# Editing a nanobody against quinol monooxygenase YgiN

The target is quinol monooxygenase YgiN from *Pseudoduganella*.

Target sequence: MIAISARITLAPEFTAAFGQAAAAIIAPTREESGCNYYVFGRDIEDANVILISEEWASEEALLDHLKSAHITDFLKKTQAMKMLGLEVKKYRVSSVGGMDS

Starting nanobody, numbered sequentially rather than by an antibody scheme: QVQLQESGGGLVQPGGSLRLSCAASGLTFSILTMGWFRQAPGKEREFVAMILTLVDHTDYADSVKGRFTISRDNGKNTVYLQMDSLKPEDTAVYYCAASRYPSDPALREGGGASWGQGTQVTVSS

A model of the two together, with the target as the first chain:
């Protein structure tokens, strides 16, 4: 199982447009068979920072996601938007459970 | 805002090997794909190989499958192209490319891609 943690810092003039483009990929991504979790959030302390939390059943599921039409369209829509930072961490996860596990 | 520097080109006999390197510097935090292209005299630049940074995935042009291997240095923003069983038709200027796209179609079309200056590979007896 794969977890992704991403932090995107946008130039302020692009924050709203990025959010609109990102909203369009939420439902299609969650319908992918290997998508366990997929959420975009805004940093409470900085409205120009987008936090992304993802969980994928396998590396193959993540690869299929990265090649999907909705992600390809999203990247085209956002390609002119200036990013001031992008940090992406991939976690290879052996198990997931509740706090009582 | 990303600078790419290729190295490792040169003259080699048919059947020989070369290893190209490409180091990325500058604002490298947005790179999700790196790859190699080549351009022979009088021809259009063509895709050779690519590697993704998020998953263990590589892709190759049919003409180089089984002979060329792309790899990356984890955490170093450096990719390598190991070229084995070289043929005269592999003679070209080889360009490194980097893209914020996680898949190949955007890289091939140059949108958002950064390009190196190129390194000459000549395969001749």
């Amino acid at each position: 199982m794969i977890a992704i943690s991403a932090r995107i810092t946008l130039a302020p003039e692009f924050t709203a447009a990025f959010g609109q483009a990102a909203a369009a990929i939420i439902a299609p991504t969650r319908e992918e068979s290997g998508c366990n979790y997929y959420v975009f959030g805004r940093d409470i302390e900085d409205a120009n920072v987008i936090l992304i939390s993802e969980e994928w059943a396998s590396e193959e599921a993540l690869l299929d996601h990265l090649k999907s039409a909705h992600i390809t369209d999203f990247l085209k829509k956002t390609q002119a938007m200036k990013m001031l930072g992008l940090e992406v961490k991939k976690y290879r996860v052996s198990s997931v459970g509740g706090m009582d596990s | 805002q990303v600078q790419l520097q290729e190295s490792g080109g040169g003259l080699v006999q048919p059947g020989g090997s070369l290893r190209l390197s490409c180091a990325a510097s500058g604002l490298t935090f947005s790179i999700l794909t790196m790859g190699w292209f080549r351009q022979a005299p009088g021809k259009e630049r063509e895709f050779v190989a690519m590697i993704l940074t998020l998953v263990d995935h590589t892709d190759y042009a049919d003409s180089v499958k089984g002979r060329f291997t792309i790899s990356r240095d984890n955490g170093k923003n450096t990719v390598y192209l190991q070229m084995d069983s070289l043929k005269p038709e592999d003679t070209a200027v080889y360009y490194c490319a980097a893209s914020r796209y996680p898949s190949d179609p955007a890289l091939r079309e140059g949108g958002g891609a950064s390009w190196g200056q190129g390194t000459q590979v000549t395969v001749s007896s």

All structures and changes in binding described here are computational predictions, with no laboratory measurement behind them.

## 1. Val55 and Ser103

With glycine in place of both Val55 and Ser103, the nanobody ranks lower than the starting design, our reference until a mutant surpasses it. Val55, in CDR2, rests on the target's helical Leu62 and Leu66, while Ser103, in CDR3, only grazes the target. The mutant cannot be placed reliably. Lost hydrophobic contact and looser loops are both plausible causes.

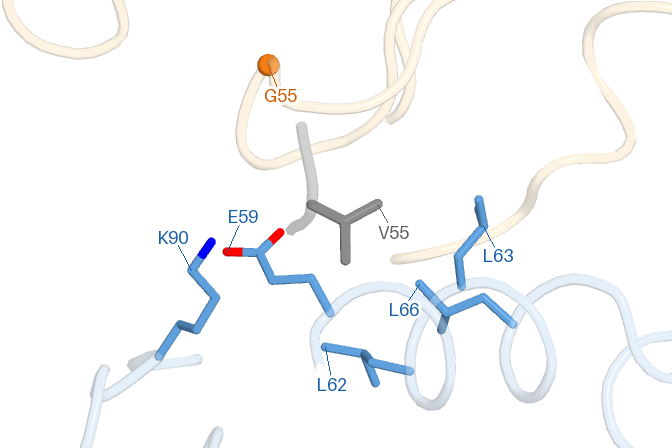
Glycine in place of Val55, overlaid on the reference pose near target Leu62, Leu63 and Leu66, with the old side chain gray, the new residue orange and the target blue. In every panel, a dashed line is a polar contact in that particular model; only those that persist from model to model count as bonds in the text.

## 2. Leu52 and Asp56

Phenylalanine in place of Leu52 and tryptophan in place of Asp56 are together expected to reduce affinity. The original CDR2 residues just brush target Leu63 and Glu59, respectively. Large rings might be awkward here, but the mutant has no dependable pose to check that against.

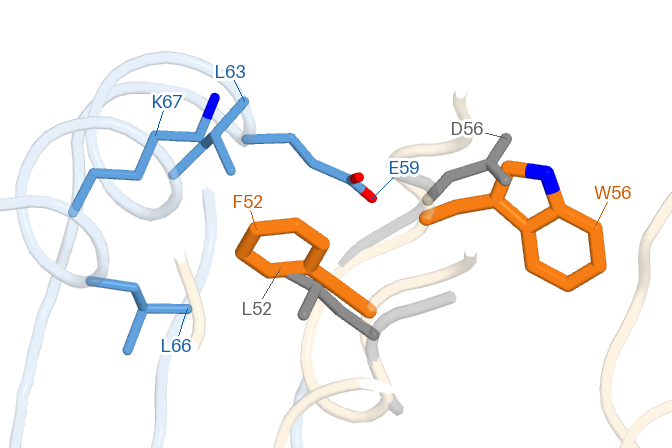
Phenylalanine in place of Leu52 and tryptophan in place of Asp56, with target Glu59, Leu63, Leu66 and Lys67.

## 3. Phe29

Isoleucine in place of Phe29 is disfavored by the calculation. In the reference, this CDR1 ring lies against Gly85 on a target strand, where the lack of a side chain can let a flat ring approach the backbone. The mutant's placement is uncertain, but hydrophobicity alone apparently does not substitute for the ring.

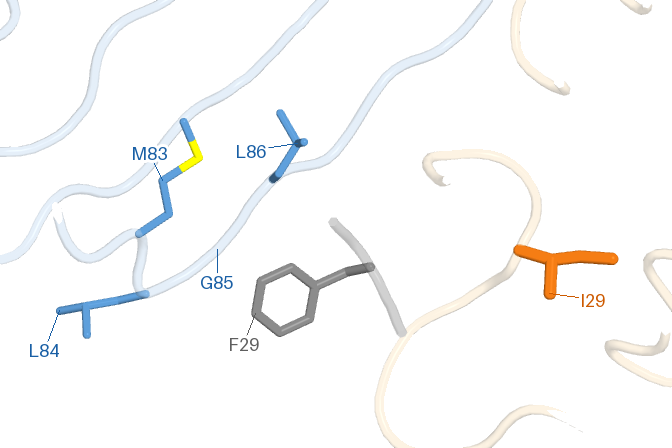
Isoleucine in place of Phe29, overlaid on the reference pose beside target Met83, Leu84, Gly85 and Leu86.

## 4. Tyr101 and Pro102

With phenylalanine in place of Tyr101 and leucine in place of Pro102, predicted affinity falls. Both original CDR3 residues touch target Leu75. The tyrosine also contacts and hydrogen-bonds to target Gln79, and the proline meets target Leu66. No trustworthy pose emerges, and this mutant alone cannot separate the edits.

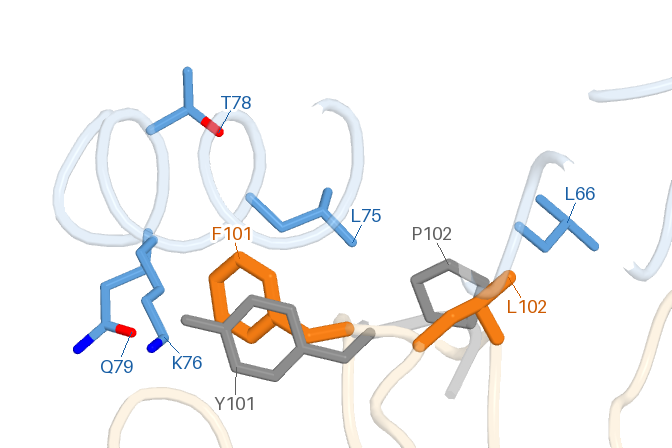
Phenylalanine in place of Tyr101 and leucine in place of Pro102, overlaid on the reference pose near target Leu66, Leu75 and Gln79.

## 5. Pro102

Leucine in place of Pro102, on its own, ranks lower. The proline's seat against target Leu66 and Leu75 gives way to an uncertain pose. Since leucine is also nonpolar, proline's compact shape or its restraint on the backbone probably matters. This edit could be enough to explain the previous result.

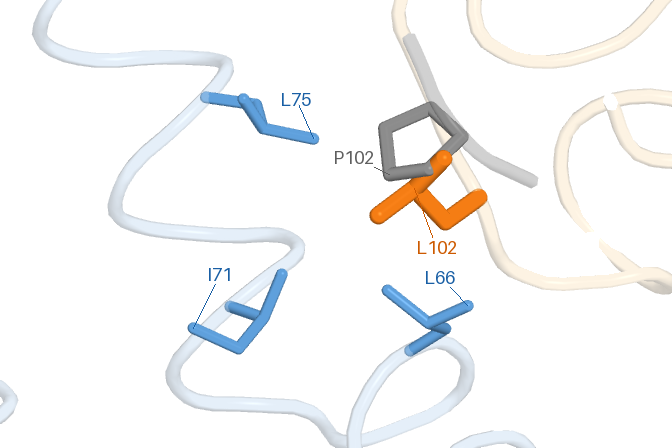
Leucine in place of Pro102, with target Leu66, Ile71 and Leu75.

## 6. Ala106

With leucine in place of Ala106, predicted affinity rises sharply, and this mutant becomes the reference. The CDR3 alanine has no consistent partner, whereas leucine reaches Leu75 and Lys76 on a target helix. Lysine's long hydrocarbon stem, like the neighboring leucine, offers nonpolar surface that a longer side chain can plausibly cover.

CDR1 gains contacts too. Binder Phe29 meets target Met83, and binder Ser30 hydrogen-bonds to the backbone of target Leu86 and Val88.

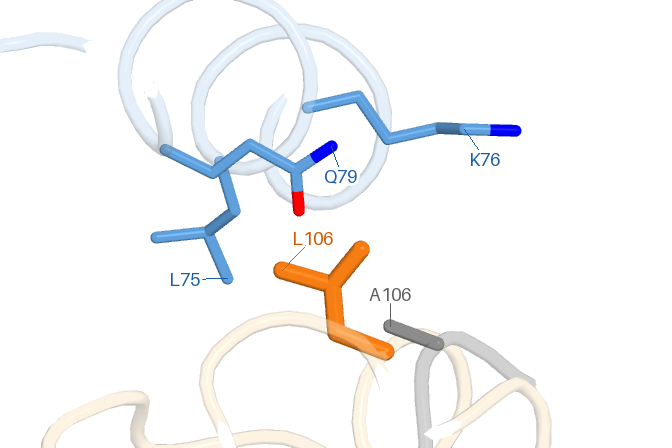
Leucine in place of Ala106, with target Leu75, Lys76 and Gln79.

## 7. Ser103 and Gly112

Tyrosine in place of Ser103, paired with alanine in place of Gly112, is disfavored by the calculation. Position 103 touches target Leu66 either way, and position 112 has no lasting contact in either design. Binder Arg100 and Tyr101 gain hydrogen bonds, but binder Pro102 and Pro105 come away from target Leu75 and Thr72, respectively. The added bulk may reseat CDR3 less snugly.

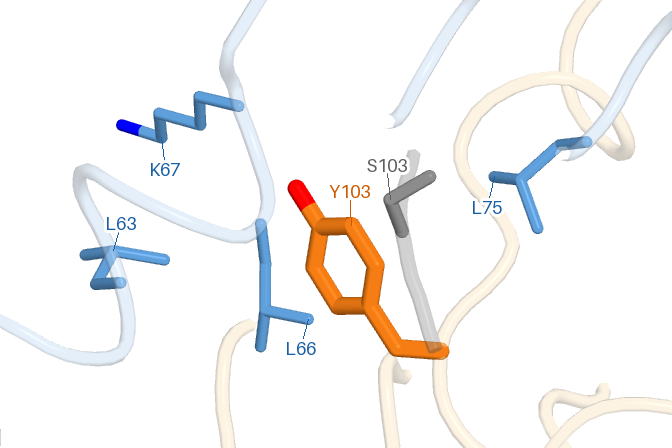
Tyrosine in place of Ser103, with target Leu63, Leu66, Lys67 and Leu75.

## 8. Phe29

Serine in place of Phe29 is expected to reduce affinity. In the current reference the ring spans target Met83 through Leu86, while serine finds no regular partner. Neighboring binder Ser30 also loses its hydrogen bonds to target Leu86 and Val88. In this setting, the ring seems to help hold CDR1 against the strand.

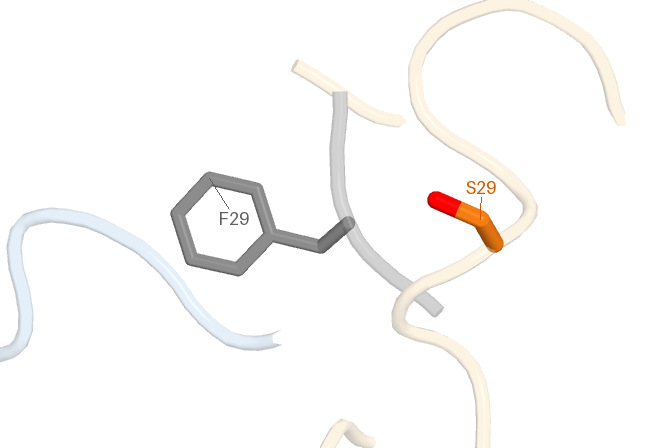
Serine in place of Phe29, with the reference binder overlaid on the mutant's pose and no target residue near enough to draw.

## 9. Ser30, His57 and Leu106

A mutant with lysine in place of Ser30, glycine in place of His57 and threonine in place of Leu106 ranks lower. Position 30 gives up its bonds to the target strand, and position 57 leaves target Leu63 and Lys67. The smaller, more polar threonine keeps target Lys76 but trades Leu75 for Thr72. Any of these changes could contribute, and new contacts from binder Arg100 do not make up for them.

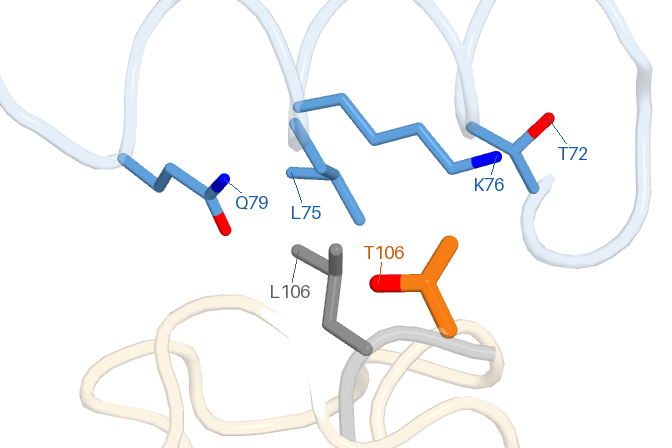
Threonine in place of Leu106, with target Thr72, Leu75, Lys76 and Gln79.

## 10. Phe29, Leu52 and Asp104

A mutant with serine in place of Phe29, serine in place of Leu52 and isoleucine in place of Asp104 ranks higher, and all three edits enter the reference. Neither new serine holds a contact, and binder Ser30 again loses its strand bonds. In CDR3, however, an unengaged aspartate becomes an isoleucine that lies against target Leu66 and Lys67, with a backbone-to-backbone hydrogen bond to that leucine. Binder Ser103 now hydrogen-bonds to target Thr72, and binder Leu54 picks up target Leu66.

Since the edit at 29 is disfavored alone, a better fit on the helices probably outweighs its cost. Ile104 is the likeliest contributor, though its effect is not separated from that of Ser52.

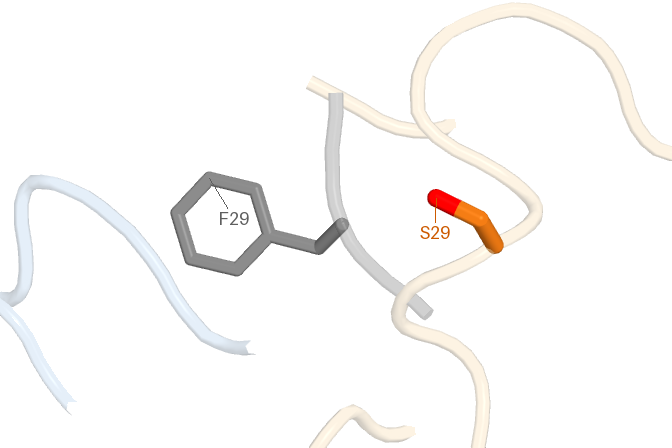
Serine in place of Phe29, with the earlier binder superimposed on the mutant's pose and no target residue within drawing range.

## 11. Ser30, Leu32 and Tyr101

With threonine in place of Ser30, isoleucine in place of Leu32 and asparagine in place of Tyr101, predicted affinity falls steeply. The two CDR1 positions keep their partners, target Leu86 (faintly) and Val88. The asparagine retains target Leu75 but not Gln79, while binder Arg100 and Leu106 gain contacts. These modest shifts do not explain so large a drop.

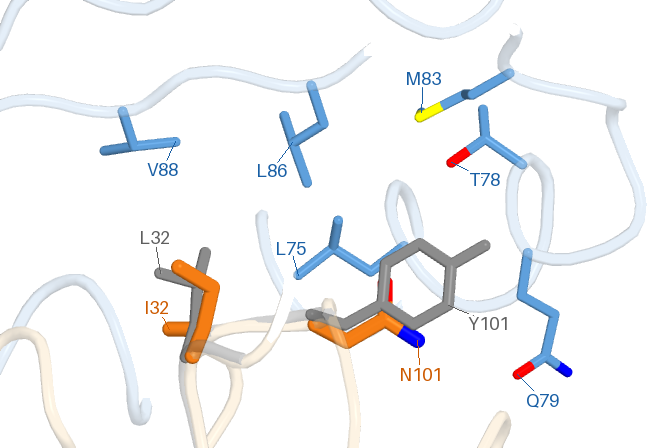
Asparagine in place of Tyr101 and isoleucine in place of Leu32, with target Leu75, Gln79, Leu86 and Val88.

## 12. Asp56, Arg100 and Ser103

Glycine in place of Asp56, threonine in place of Arg100 and glutamine in place of Ser103 are together strongly disfavored by the calculation. In the reference, Asp56 bonds through its backbone to target Glu59, Arg100 leans on target Met83 and Leu86, and Ser103 bonds to target Thr72. The edits thus touch three parts of the interface, and without a reliable pose the cause stays open.

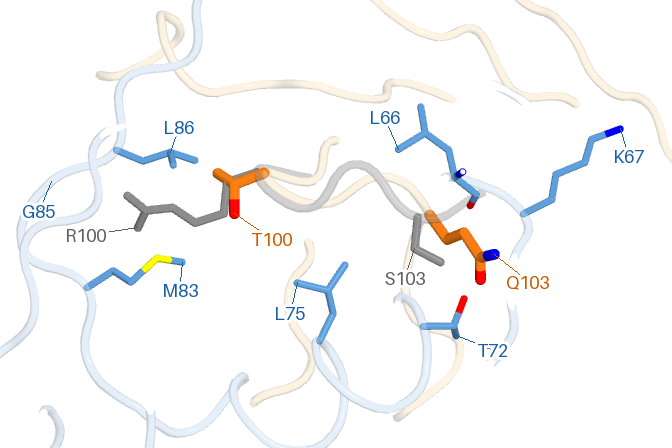
Glutamine in place of Ser103 and threonine in place of Arg100, overlaid on the reference pose near target Thr72, Met83 and Leu86.

## 13. Ser30 and Ser103

Glycine in place of Ser30 with isoleucine in place of Ser103 is expected to reduce affinity greatly. Position 30 only skims target Leu86, before and after. Isoleucine, having no hydroxyl, forfeits the bond to target Thr72 and sits against target Ile71 and Leu75 instead.

Its CDR3 neighbors lose ground: Tyr101 leaves target Gln79, Pro102 leaves target Leu75, and Ile104 loses its backbone bond. The new hydrophobic contact may come at the expense of the whole loop's fit.

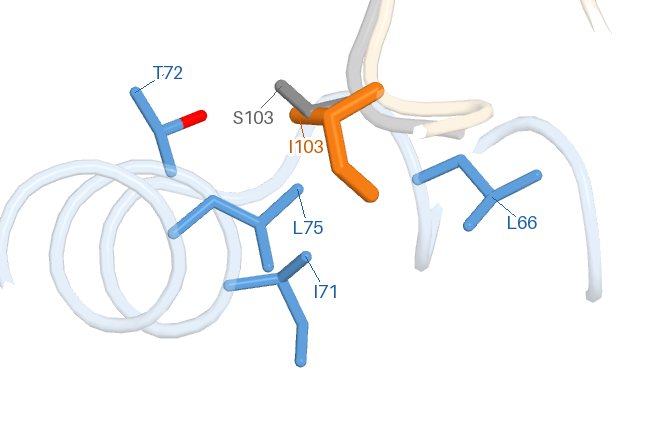
Isoleucine in place of Ser103, with target Leu66, Ile71, Thr72 and Leu75.

## 14. Tyr101

Phenylalanine in place of Tyr101 leaves predicted affinity essentially unchanged, so the reference keeps tyrosine. Both rings contact target Leu75 and Gln79. The edit removes only a hydroxyl, which appears dispensable in this reference.

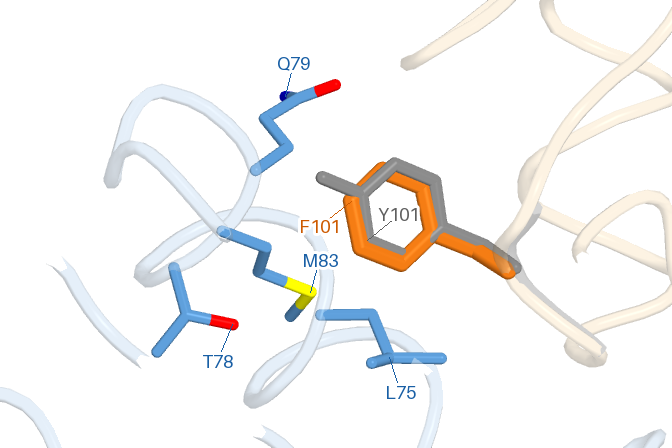
Phenylalanine in place of Tyr101, with target Leu75, Thr78, Gln79 and Met83.

## 15. Tyr101, Pro105 and Gly111

With phenylalanine in place of Tyr101, arginine in place of Pro105 and glutamine in place of Gly111, the mutant ranks far lower. The phenylalanine keeps its contacts and is neutral alone, which points toward the other edits. Where proline rests on target Lys67, arginine bonds to that residue's backbone and reaches target Ala69 and Thr72, while binder Ser103 loses its packing against Thr72. The glutamine makes only glancing contact. Proline and glycine both shape loops, so either replacement could unsettle CDR3.

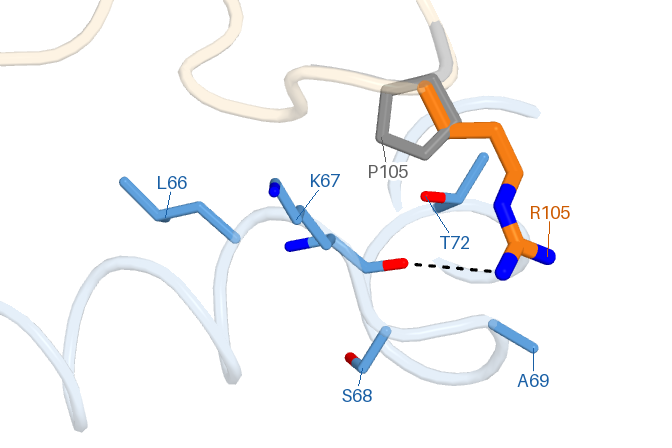
Arginine in place of Pro105, with target Lys67, Ala69 and Thr72.

## 16. His57 and Ser103

Phenylalanine in place of His57 and asparagine in place of Ser103 make predicted affinity fall sharply. The phenylalanine keeps target Leu63 and adds Lys67. The asparagine still bonds to target Thr72 but now lies against Leu75. Meanwhile binder Pro102 loses that leucine, binder Leu54 leaves target Leu66, and binder Gly112 loses its backbone bond to target Gln79.

The edits are not separated, but a pattern recurs: mutants with tyrosine, isoleucine or asparagine at 103 all lose this Pro102 contact, suggesting there is little spare room.

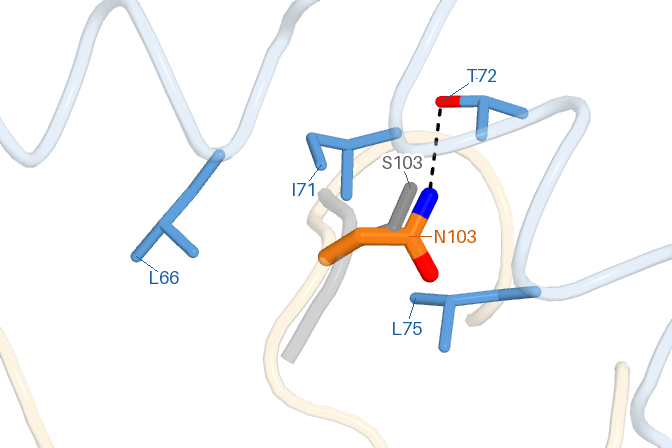
Asparagine in place of Ser103, with target Leu66, Ile71, Thr72 and Leu75.

## 17. Arg100 and Tyr101

Aspartate in place of Arg100 with alanine in place of Tyr101 is favored by the calculation, and both edits are kept. Each shorter side chain touches less: position 100 retains target Leu86 but loses Met83, and position 101 retains target Leu75 but loses Gln79.

The gains appear in CDR1, where Ser29 contacts target Leu86 and bonds to its backbone, and Ser30 recovers its backbone pairing with the same residue. Trimming CDR3 may let CDR1 settle onto the strand, although the charge reversal could also matter and neither edit is tested alone.

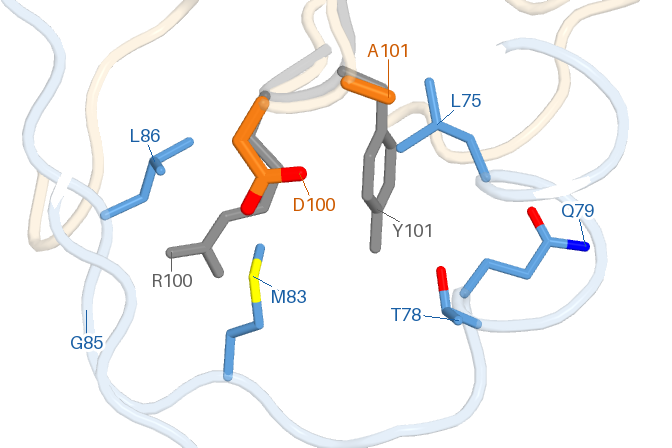
Alanine in place of Tyr101 and aspartate in place of Arg100, with target Leu75, Gln79, Met83 and Leu86.

## What the predictions favor against this target

Mutant 17 is the best design overall and ranks far higher than the start. It carries Leu106 from mutant 6; Ser29, Ser52 and Ile104 from mutant 10; and its own Asp100 and Ala101.

Final sequence: QVQLQESGGGLVQPGGSLRLSCAASGLTSSILTMGWFRQAPGKEREFVAMISTLVDHTDYADSVKGRFTISRDNGKNTVYLQMDSLKPEDTAVYYCAASDAPSIPLLREGGGASWGQGTQVTVSS

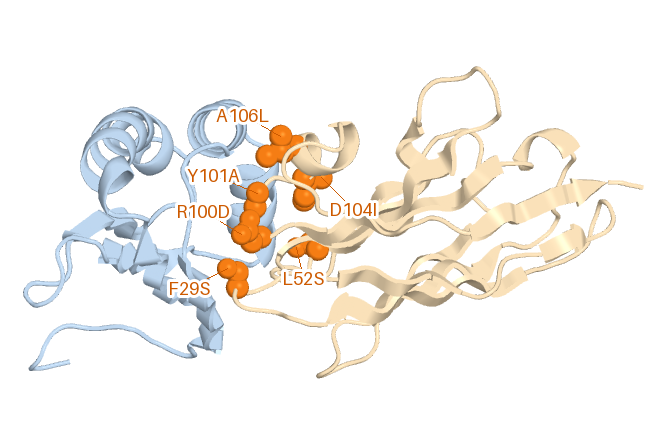
The whole final complex, with the target pale blue, the binder pale orange and side chains that differ from the start as orange spheres.

The final interface is confidently predicted, and it favors nonpolar side chains against the target's helices. Binder Leu106, on target Leu75 and Lys76, has the clearest support from a single edit. Binder Pro102 bridges target Leu66 and Leu75, while binder Ile104 and Pro105 cover the patch at target Leu66 and Lys67. In CDR2, Leu54, Val55 and His57 extend this coverage across target Leu62, Leu63 and Leu66.

Small polar residues suit the hydrogen-bonding sites. Binder Ser103 pairs with target Thr72, and binder Ser29 and Ser30 engage the target strand's backbone at Leu86 and Val88, with binder Leu32 resting alongside. Binder Glu109 adds a salt bridge to target Lys76, and the backbone of binder Gly112 bonds to target Gln79. Aspartate and alanine are favored as a pair at 100 and 101.

The predictions argue against leucine at binder position 102, and against exchanging Phe29 for serine or isoleucine without other edits. Every mutant that replaces Ser103 or Ser30 also ranks lower, though each carries further changes. Above all, they discourage added bulk that wins a local contact while pulling neighboring residues off the target.